Antibody changes against a NIPSNAP domain-containing protein

The target was a NIPSNAP domain-containing protein from Actinomycetes: MIHELREYRALPGRAEDLHRRFADDTLALFAEFGLQVEGFWHEAGNRARIVYLLAFPDLEAADAHWARFQADPRWRALKARTESDGPLISEIRSTFLITPAYARS

The starting antibody Fv, numbered sequentially along each chain, was: VH: QVQLVQSGAEVKKPGSSVKVSCKASGGSFSAYVYSWVRQAPGQGLEYLGYIDPYDGKTNYNEKFKGRVTITADKSTSTAYMELSSLRSEDTAVYYCARARLDFEIDIIFIDVWGQGTMVTVSS VL: DVVMTQSPLSLPVTLGQPASISCRSSQSLVKRNPNMVLNWFQQRPGQSPRRLIYKTYLRSSGVPDRFSGSGSGTDFTLKISRVEAEDVGVYYCMQSEQFPPTFGQGTKLEIK

Structure prediction before any mutation:
Amino acid sequence: MIHELREYRALPGRAEDLHRRFADDTLALFAEFGLQVEGFWHEAGNRARIVYLLAFPDLEAADAHWARFQADPRWRALKARTESDGPLISEIRSTFLITPAYARS
Amino acid sequence: QVQLVQSGAEVKKPGSSVKVSCKASGGSFSAYVYSWVRQAPGQGLEYLGYIDPYDGKTNYNEKFKGRVTITADKSTSTAYMELSSLRSEDTAVYYCARARLDFEIDIIFIDVWGQGTMVTVSS
Amino acid sequence: DVVMTQSPLSLPVTLGQPASISCRSSQSLVKRNPNMVLNWFQQRPGQSPRRLIYKTYLRSSGVPDRFSGSGSGTDFTLKISRVEAEDVGVYYCMQSEQFPPTFGQGTKLEIK
């Protein structure tokens, strides 16, 4: 089991568009493609900072699931439509995390 | 298992054009972008550009803009690269490479390479 | 374009000993995510390149764990903990933070 922490910063004035895309469409697609969300948050007092945690069996699975999602025609159409007036996101950080032995339950 | 099989070696005269093919098998063709990278004899690697077969969108290294054309045929799962106005310094092995873009910021991740196609430009 | 500078360009190594290859970018690769943009490829003699490491430290499927990648910003490293005979070849780093992707000059690894 490996986790991926993703941290997004929305462009000025685009935070609500980004939240709407996640809420209305993206999270459902994530579930369909095996992008298992274990937590989804925004920074307290700052809706422009979104943080979420994914779980995968291993790194190979993570790569395969992301590739399938990124190639899906519904996602590609959605991204094109929602970003027709420019990008939503100024910054993304992705960090893969491994549970050390002492922290396993 | 994904494979990229390229067309055979070519010998060309200066000023002519070459078109190299790259047939993909073992995966969804439109799920990925297809890049072209060249390697002159004894030299390093140089990126030419890519095509996204999903919508036909291309992006070219400015060094080759105006001389390179990258196309894709979804029905045959084949990408093509055409380089025109050939010069002797265009002599190289031309690789196709499968890649994906990061879905939100267009970062290119090459994962599979073709066997390469030698293009020799000589007078 | 971002210039990638590899060091050393020639790396003779005794079998079973460690090896380290450095890659430096002319610009910081931290604007988006420093861990997403740096890749390492191996080109064995007479073969096409193959991906070893992507996103700075992730090993591709089938790559032995003696290979590891690290770094951020402008400075990145590929390490081989114990060099094997099959590791002979040329190693290239590639950045994809800014289009076009650009490669280092290559590091030729040879067994002494």

All structures and binding effects described here were predicted by computation, and none was measured.

1. The first mutant put leucine in place of heavy-chain Arg100 and proline in place of heavy-chain Phe103, both in CDR-H3. Predicted binding was essentially unchanged. Leucine gave up a salt bridge to target Asp63, while proline kept phenylalanine's contacts with target Trp66, Phe69, Gln70 and Trp75. New polar bonds to target Arg76 and Lys79 may have offset the loss. The starting antibody remained the working design.

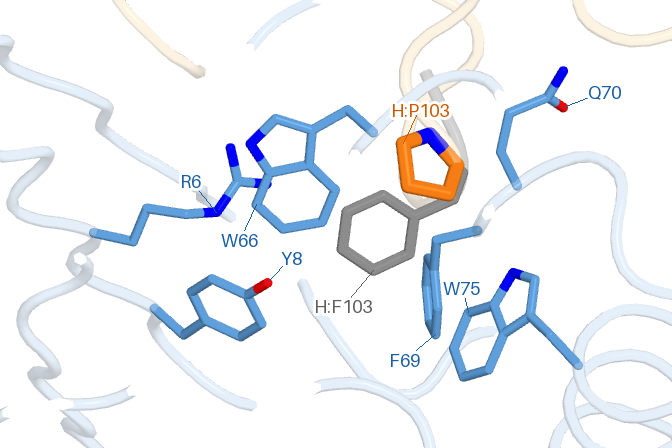
Proline in place of heavy-chain Phe103 near target Trp66, Phe69 and Trp75, with the old side chain gray, the new orange and target residues blue. Only one of the repeated predictions is pictured each time, with dashes for its possible hydrogen bonds; the text follows the consensus of the predictions, so the two can differ.

2. Asparagine in place of heavy-chain Asp102 left predicted binding about the same. The aspartate only grazed target Arg6, Gln70 and Ile92, so its charge probably mattered little here. The change was dropped.

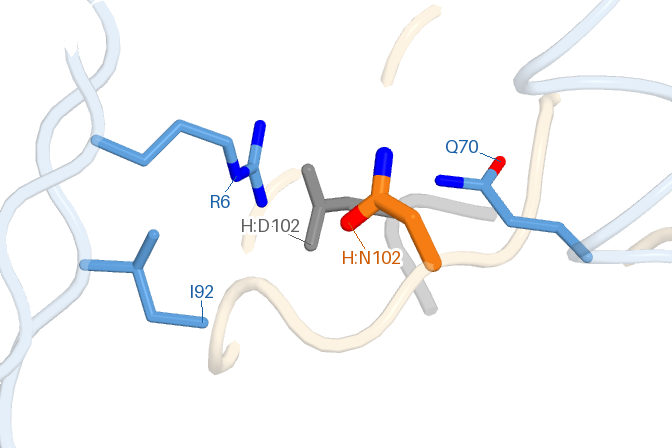
Asparagine in place of heavy-chain Asp102, with target Arg6, Gln70 and Ile92.

3. With tyrosine in place of heavy-chain Phe103 and glycine in place of light-chain Asn35, predicted binding hardly moved. Tyrosine left the target's aromatic patch and hydrogen-bonded to its Arg76 and Lys79, perhaps an even trade. Glycine lost only a faint contact with target Ser94. Neither was kept.

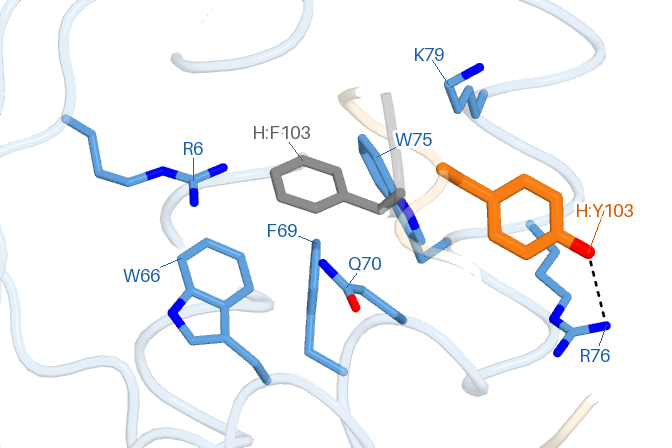
Tyrosine in place of heavy-chain Phe103, with target Trp66, Trp75, Arg76 and Lys79.

4. Histidine in place of heavy-chain Asp102, with asparagine in place of light-chain Ser61, made no appreciable difference to predicted binding. Histidine gained a hydrogen bond to target Arg6 without evident benefit, and asparagine, like serine, merely brushed target Glu60. The working design stood.

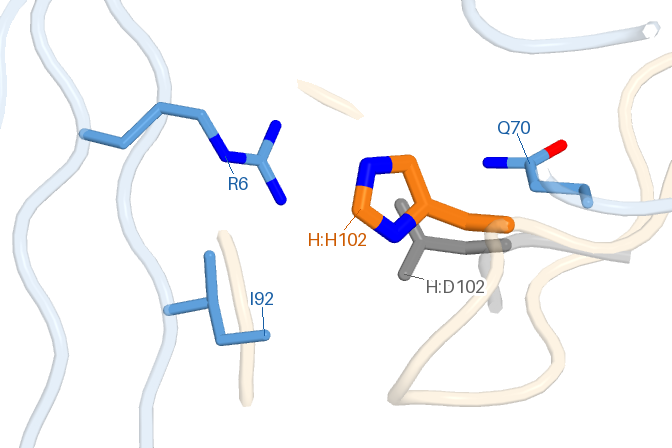
Histidine in place of heavy-chain Asp102, with target Arg6, Gln70 and Ile92.

5. Next came leucine in place of heavy-chain Tyr32 and valine in place of light-chain Tyr57. Predicted binding held steady. The tyrosines only skimmed target Ala67 and Phe96, respectively, and their replacements were similarly peripheral. Both changes were set aside.

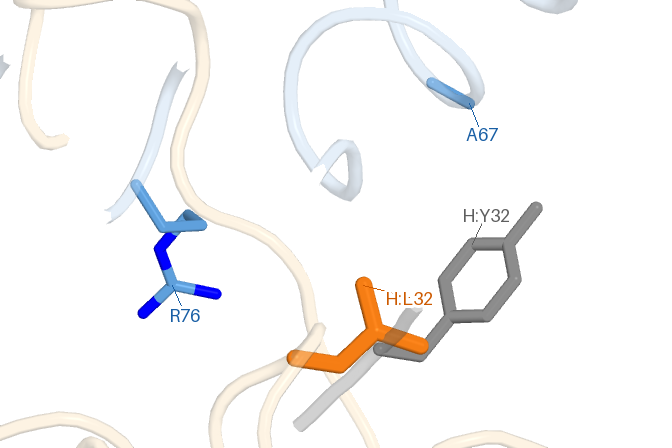
Leucine in place of heavy-chain Tyr32, with target Ala67 and Arg76.

6. Leucine in place of light-chain Met36, in CDR-L1, left predicted binding practically unchanged. Either hydrophobic side chain rested against target Ser94, and methionine stayed.

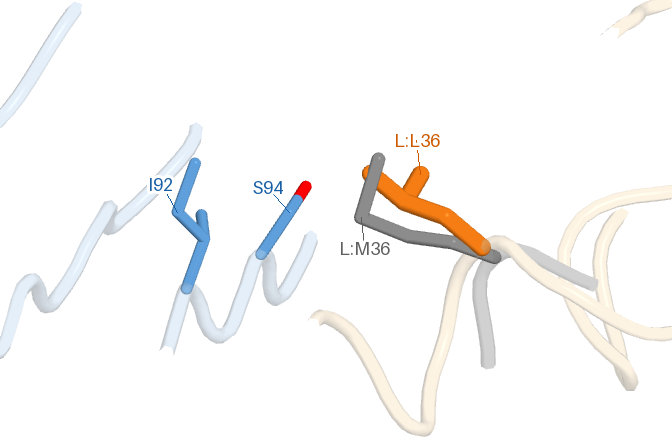
Leucine in place of light-chain Met36, with target Ile92 and Ser94.

7. This mutant carried phenylalanine in place of heavy-chain Tyr54 and valine in place of light-chain Lys31, and predicted binding was much as before. The CDR-H2 ring still lay against target Arg76, while valine, like lysine, scarcely reached target Glu91. Neither was adopted.

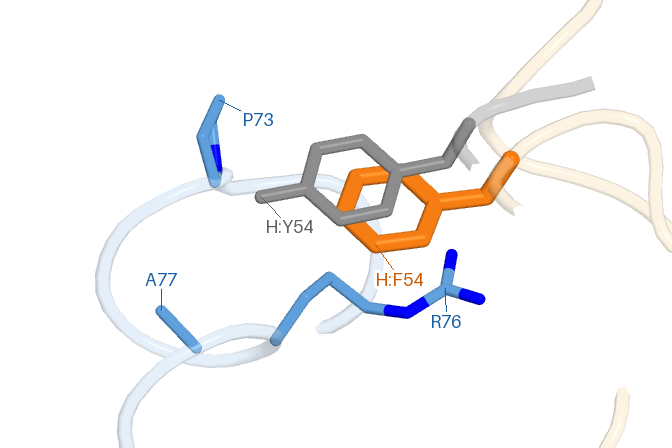
Phenylalanine in place of heavy-chain Tyr54, with target Pro73, Arg76 and Ala77.

8. Aspartate in place of light-chain Pro34 and lysine in place of light-chain Tyr54 left predicted binding roughly level. Proline's packing against target Arg93 disappeared, while the lysine, in the framework, replaced ring packing with a salt bridge to target Asp63. These effects may have cancelled, and the pair was dropped.

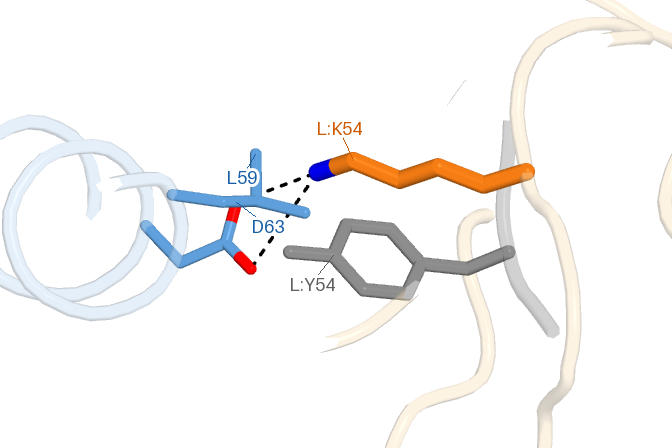
Lysine in place of light-chain Tyr54, with target Leu59 and Asp63.

9. With lysine in place of both light-chain Arg32 and light-chain Leu58, predicted binding was greatly reduced. Arginine had lightly touched the target strand from Ser90 to Arg93, and leucine had sat against target Leu59. A charge might suit that hydrophobic contact poorly, but the mutant could not be placed reliably on the target, so the cause remained unclear. It was discarded.

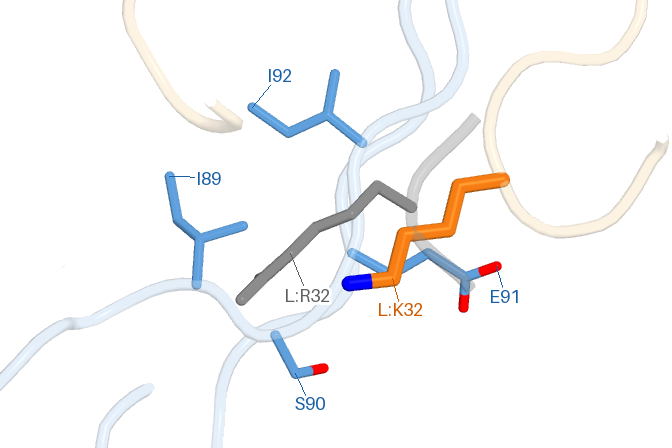
Lysine in place of light-chain Arg32, with target Ile89 through Ile92.

10. Phenylalanine in place of heavy-chain Tyr32, with tryptophan in place of heavy-chain Tyr54, produced no real shift in predicted binding. Phenylalanine made no lasting contact. Tryptophan kept target Arg76 and also reached its Ala77, apparently to little effect. Both tyrosines stayed.

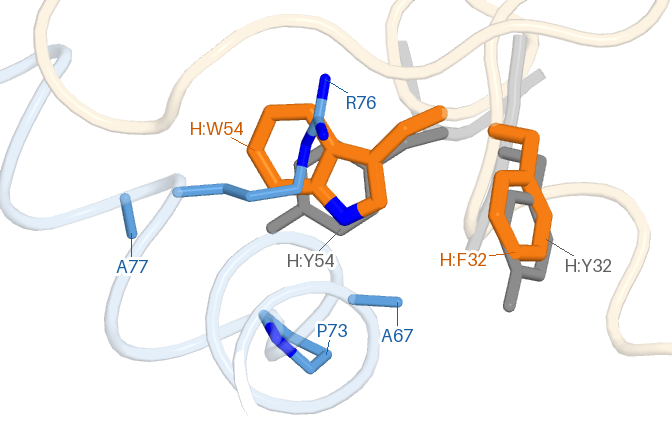
Phenylalanine and tryptophan in place of heavy-chain Tyr32 and Tyr54, with target Ala67, Arg76 and Ala77.

11. Tried alone, phenylalanine in place of heavy-chain Tyr54 left predicted binding essentially unchanged. The ring still covered target Arg76 and also met its Pro73, suggesting that the hydroxyl was dispensable. The working design was still the starting antibody.

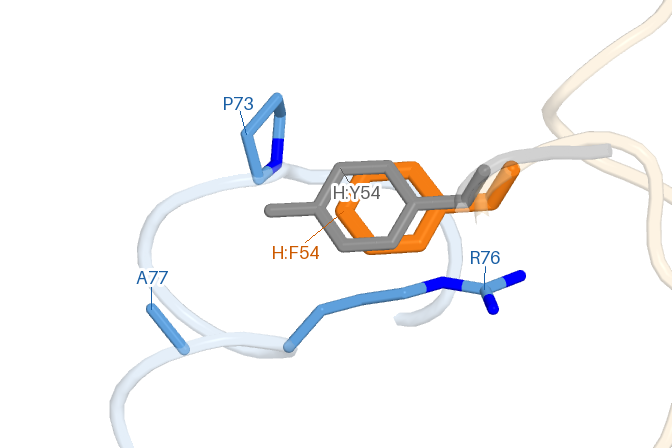
Phenylalanine in place of heavy-chain Tyr54, beside target Pro73, Arg76 and Ala77.

12. Proline in place of heavy-chain Phe103, together with phenylalanine in place of heavy-chain Ile105, greatly improved predicted binding. Proline sat against the target's helical Trp66, Phe69, Gln70 and Trp75. Where isoleucine had met only target Ile92, the larger phenylalanine also covered target Ile89. Elsewhere, heavy-chain Asp55 formed a salt bridge with target Arg76, the backbone of heavy-chain Glu104 hydrogen-bonded to target Lys79, and light-chain Met36 reached target Ile92. A stiffer loop with broader hydrophobic contact was a plausible explanation. Proline had brought no net gain with a different partner in mutant 1, but neither change was tested alone, so the credit belonged to the pair. This became the working design.

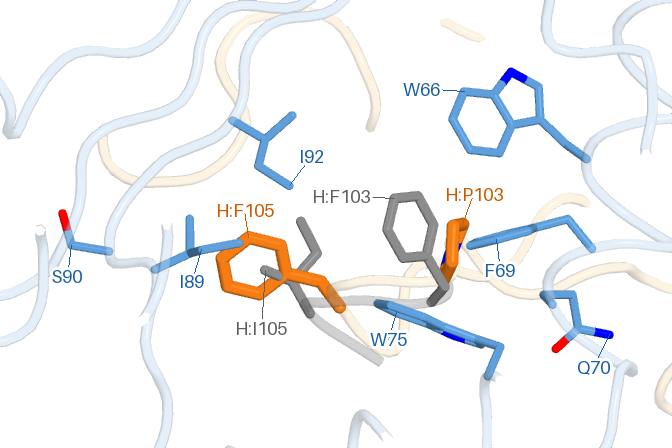
Proline and phenylalanine in place of heavy-chain Phe103 and Ile105, with target Trp66, Phe69, Trp75, Ile89 and Ile92.

13. On that background came tryptophan in place of heavy-chain Tyr54 and leucine in place of light-chain Tyr57. Predicted binding was sharply reduced. Light-chain Tyr57 had by now acquired a hydrogen bond to the backbone of target Phe96, which leucine's side chain could not make. Tryptophan traded target Pro73 for Ala77, the antibody shifted, and heavy-chain salt bridges to target Arg6 and Arg76 broke. Both positions had tolerated changes in mutants 5 and 10, so the new interface may have been more demanding, though either change could have been responsible. Neither was kept.

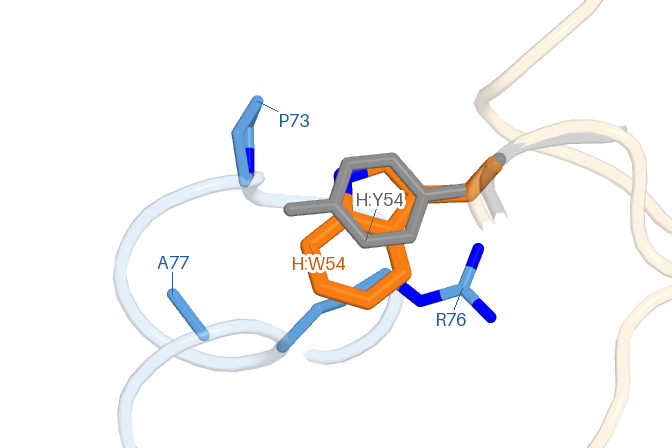
Tryptophan in place of heavy-chain Tyr54 near target Pro73, Arg76 and Ala77, with the old binder overlaid on the new pose.

14. Isoleucine in place of light-chain Asn35 reduced predicted binding by a large margin. In the working design, asparagine hydrogen-bonded to the backbone of target Ser94. Isoleucine could only lean against target Arg93 and Ser94, and salt bridges to target Glu4 and Arg6 were lost elsewhere. Glycine had been tolerated in mutant 3, before this hydrogen bond existed, which suggested that the bond had become important or that the branched side chain fitted badly. Asparagine stayed.

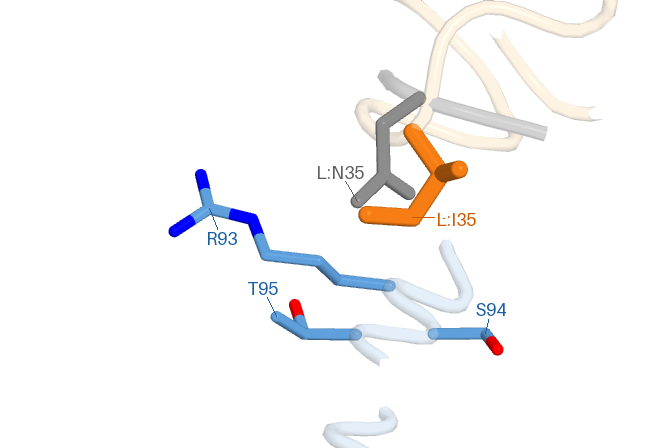
Isoleucine in place of light-chain Asn35, with target Arg93, Ser94 and Thr95.

15. With alanine in place of light-chain Asn33, predicted binding improved. This asparagine had bonded to the backbone of target Ser94 in the starting antibody, but now only grazed target Ile92, as did alanine. Neighboring light-chain Pro34 gained contact with target Glu91, so the smaller residue may have let CDR-L1 settle against the strand. Alanine joined the working design.

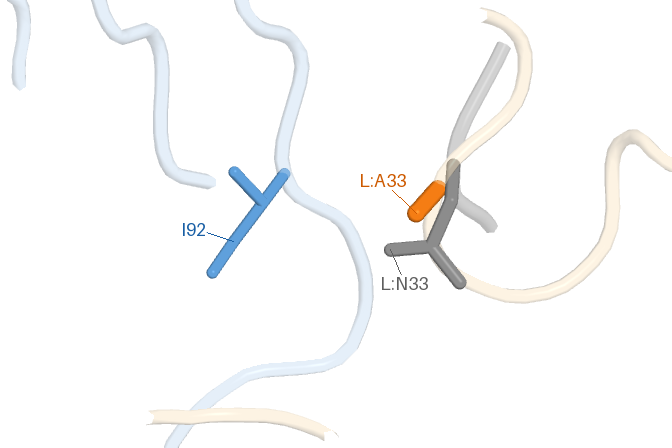
Alanine in place of light-chain Asn33, with target Ile92.

16. Valine in place of heavy-chain Ala31 and glutamate in place of heavy-chain Asp102 together improved predicted binding. Alanine, in CDR-H1, had rested on target Ala67, whereas valine also reached Arg68 and Ala71 along the same target helix. Glutamate preserved the salt bridge to target Arg6. Wider packing, a longer acidic side chain or both could have helped, and both were carried forward.

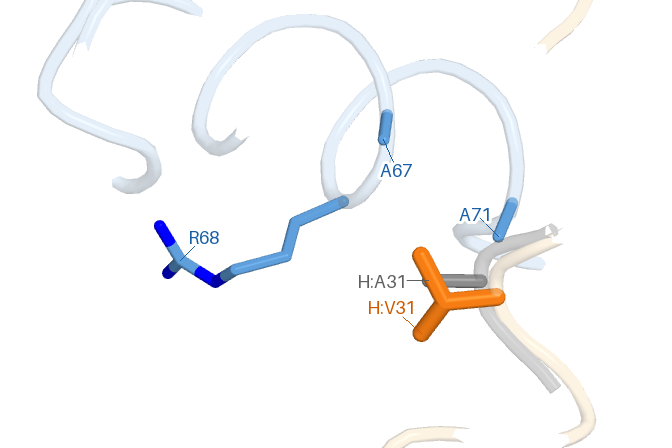
Valine in place of heavy-chain Ala31, with target Ala67, Arg68 and Ala71.

17. This mutant had aspartate in place of light-chain Val30 and leucine in place of light-chain Pro101. Predicted binding was improved. Aspartate, like valine, hardly met target Glu91, and neither CDR-L3 residue held a stable contact with the target. The contacts did not explain the gain, but both changes were kept.

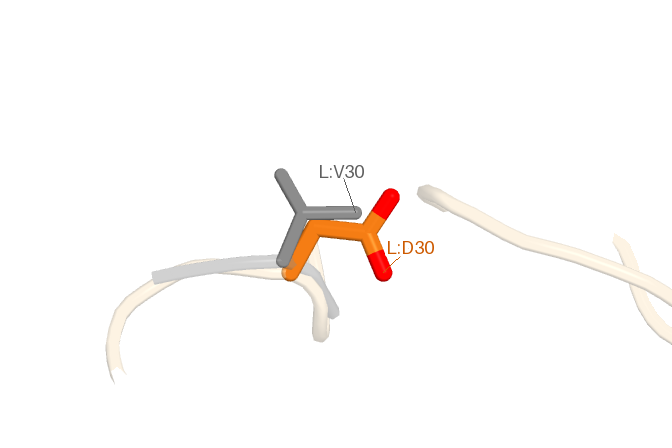
Aspartate in place of light-chain Val30, with no target residue near enough to draw.

Mutant 17 was the best design overall, with predicted binding greatly improved over the start and a confidently modelled interface. It carried heavy-chain Val31, Glu102, Pro103 and Phe105, and light-chain Asp30, Ala33 and Leu101.

Its sequence was: VH: QVQLVQSGAEVKKPGSSVKVSCKASGGSFSVYVYSWVRQAPGQGLEYLGYIDPYDGKTNYNEKFKGRVTITADKSTSTAYMELSSLRSEDTAVYYCARARLEPEFDIIFIDVWGQGTMVTVSS VL: DVVMTQSPLSLPVTLGQPASISCRSSQSLDKRAPNMVLNWFQQRPGQSPRRLIYKTYLRSSGVPDRFSGSGSGTDFTLKISRVEAEDVGVYYCMQSEQFPLTFGQGTKLEIK

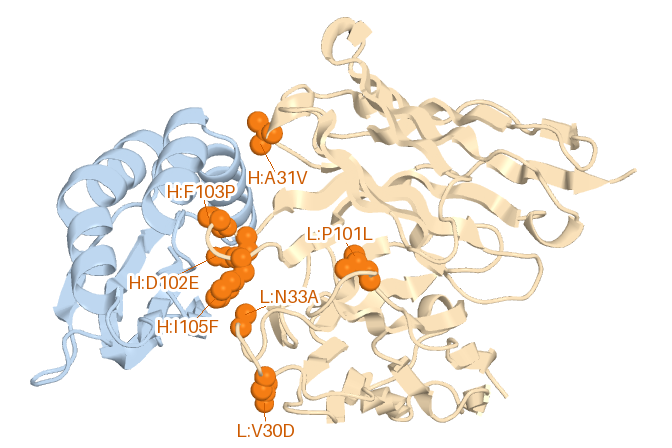
The whole final complex, with the target pale blue, the binder pale orange and side chains that differ from the start as orange spheres.

Against this target, the predictions favored a CDR-H3 that combined hydrophobic packing with complementary charges. Heavy-chain Pro103 met the target's aromatic helical patch, paired with heavy-chain Phe105 over target Ile89 and Ile92. Around them, heavy-chain Arg100, Glu102 and Glu104 formed salt bridges with target Asp63, Arg6 and Arg21, respectively. The favored design also placed a small branched hydrophobe at heavy-chain position 31, and met target Arg76 with an acid and an aromatic ring at heavy-chain positions 52 and 54.

On the light chain, the predictions favored a small residue at position 33 and retention of Asn35 and Tyr57, polar side chains able to bond to the target's strand backbone. They argued against isoleucine at light-chain position 35, lysines at light-chain positions 32 and 58 together, and heavy-chain Trp54 combined with light-chain Leu57. They also cautioned against assuming that a tolerant position would stay tolerant once CDR-H3 had changed.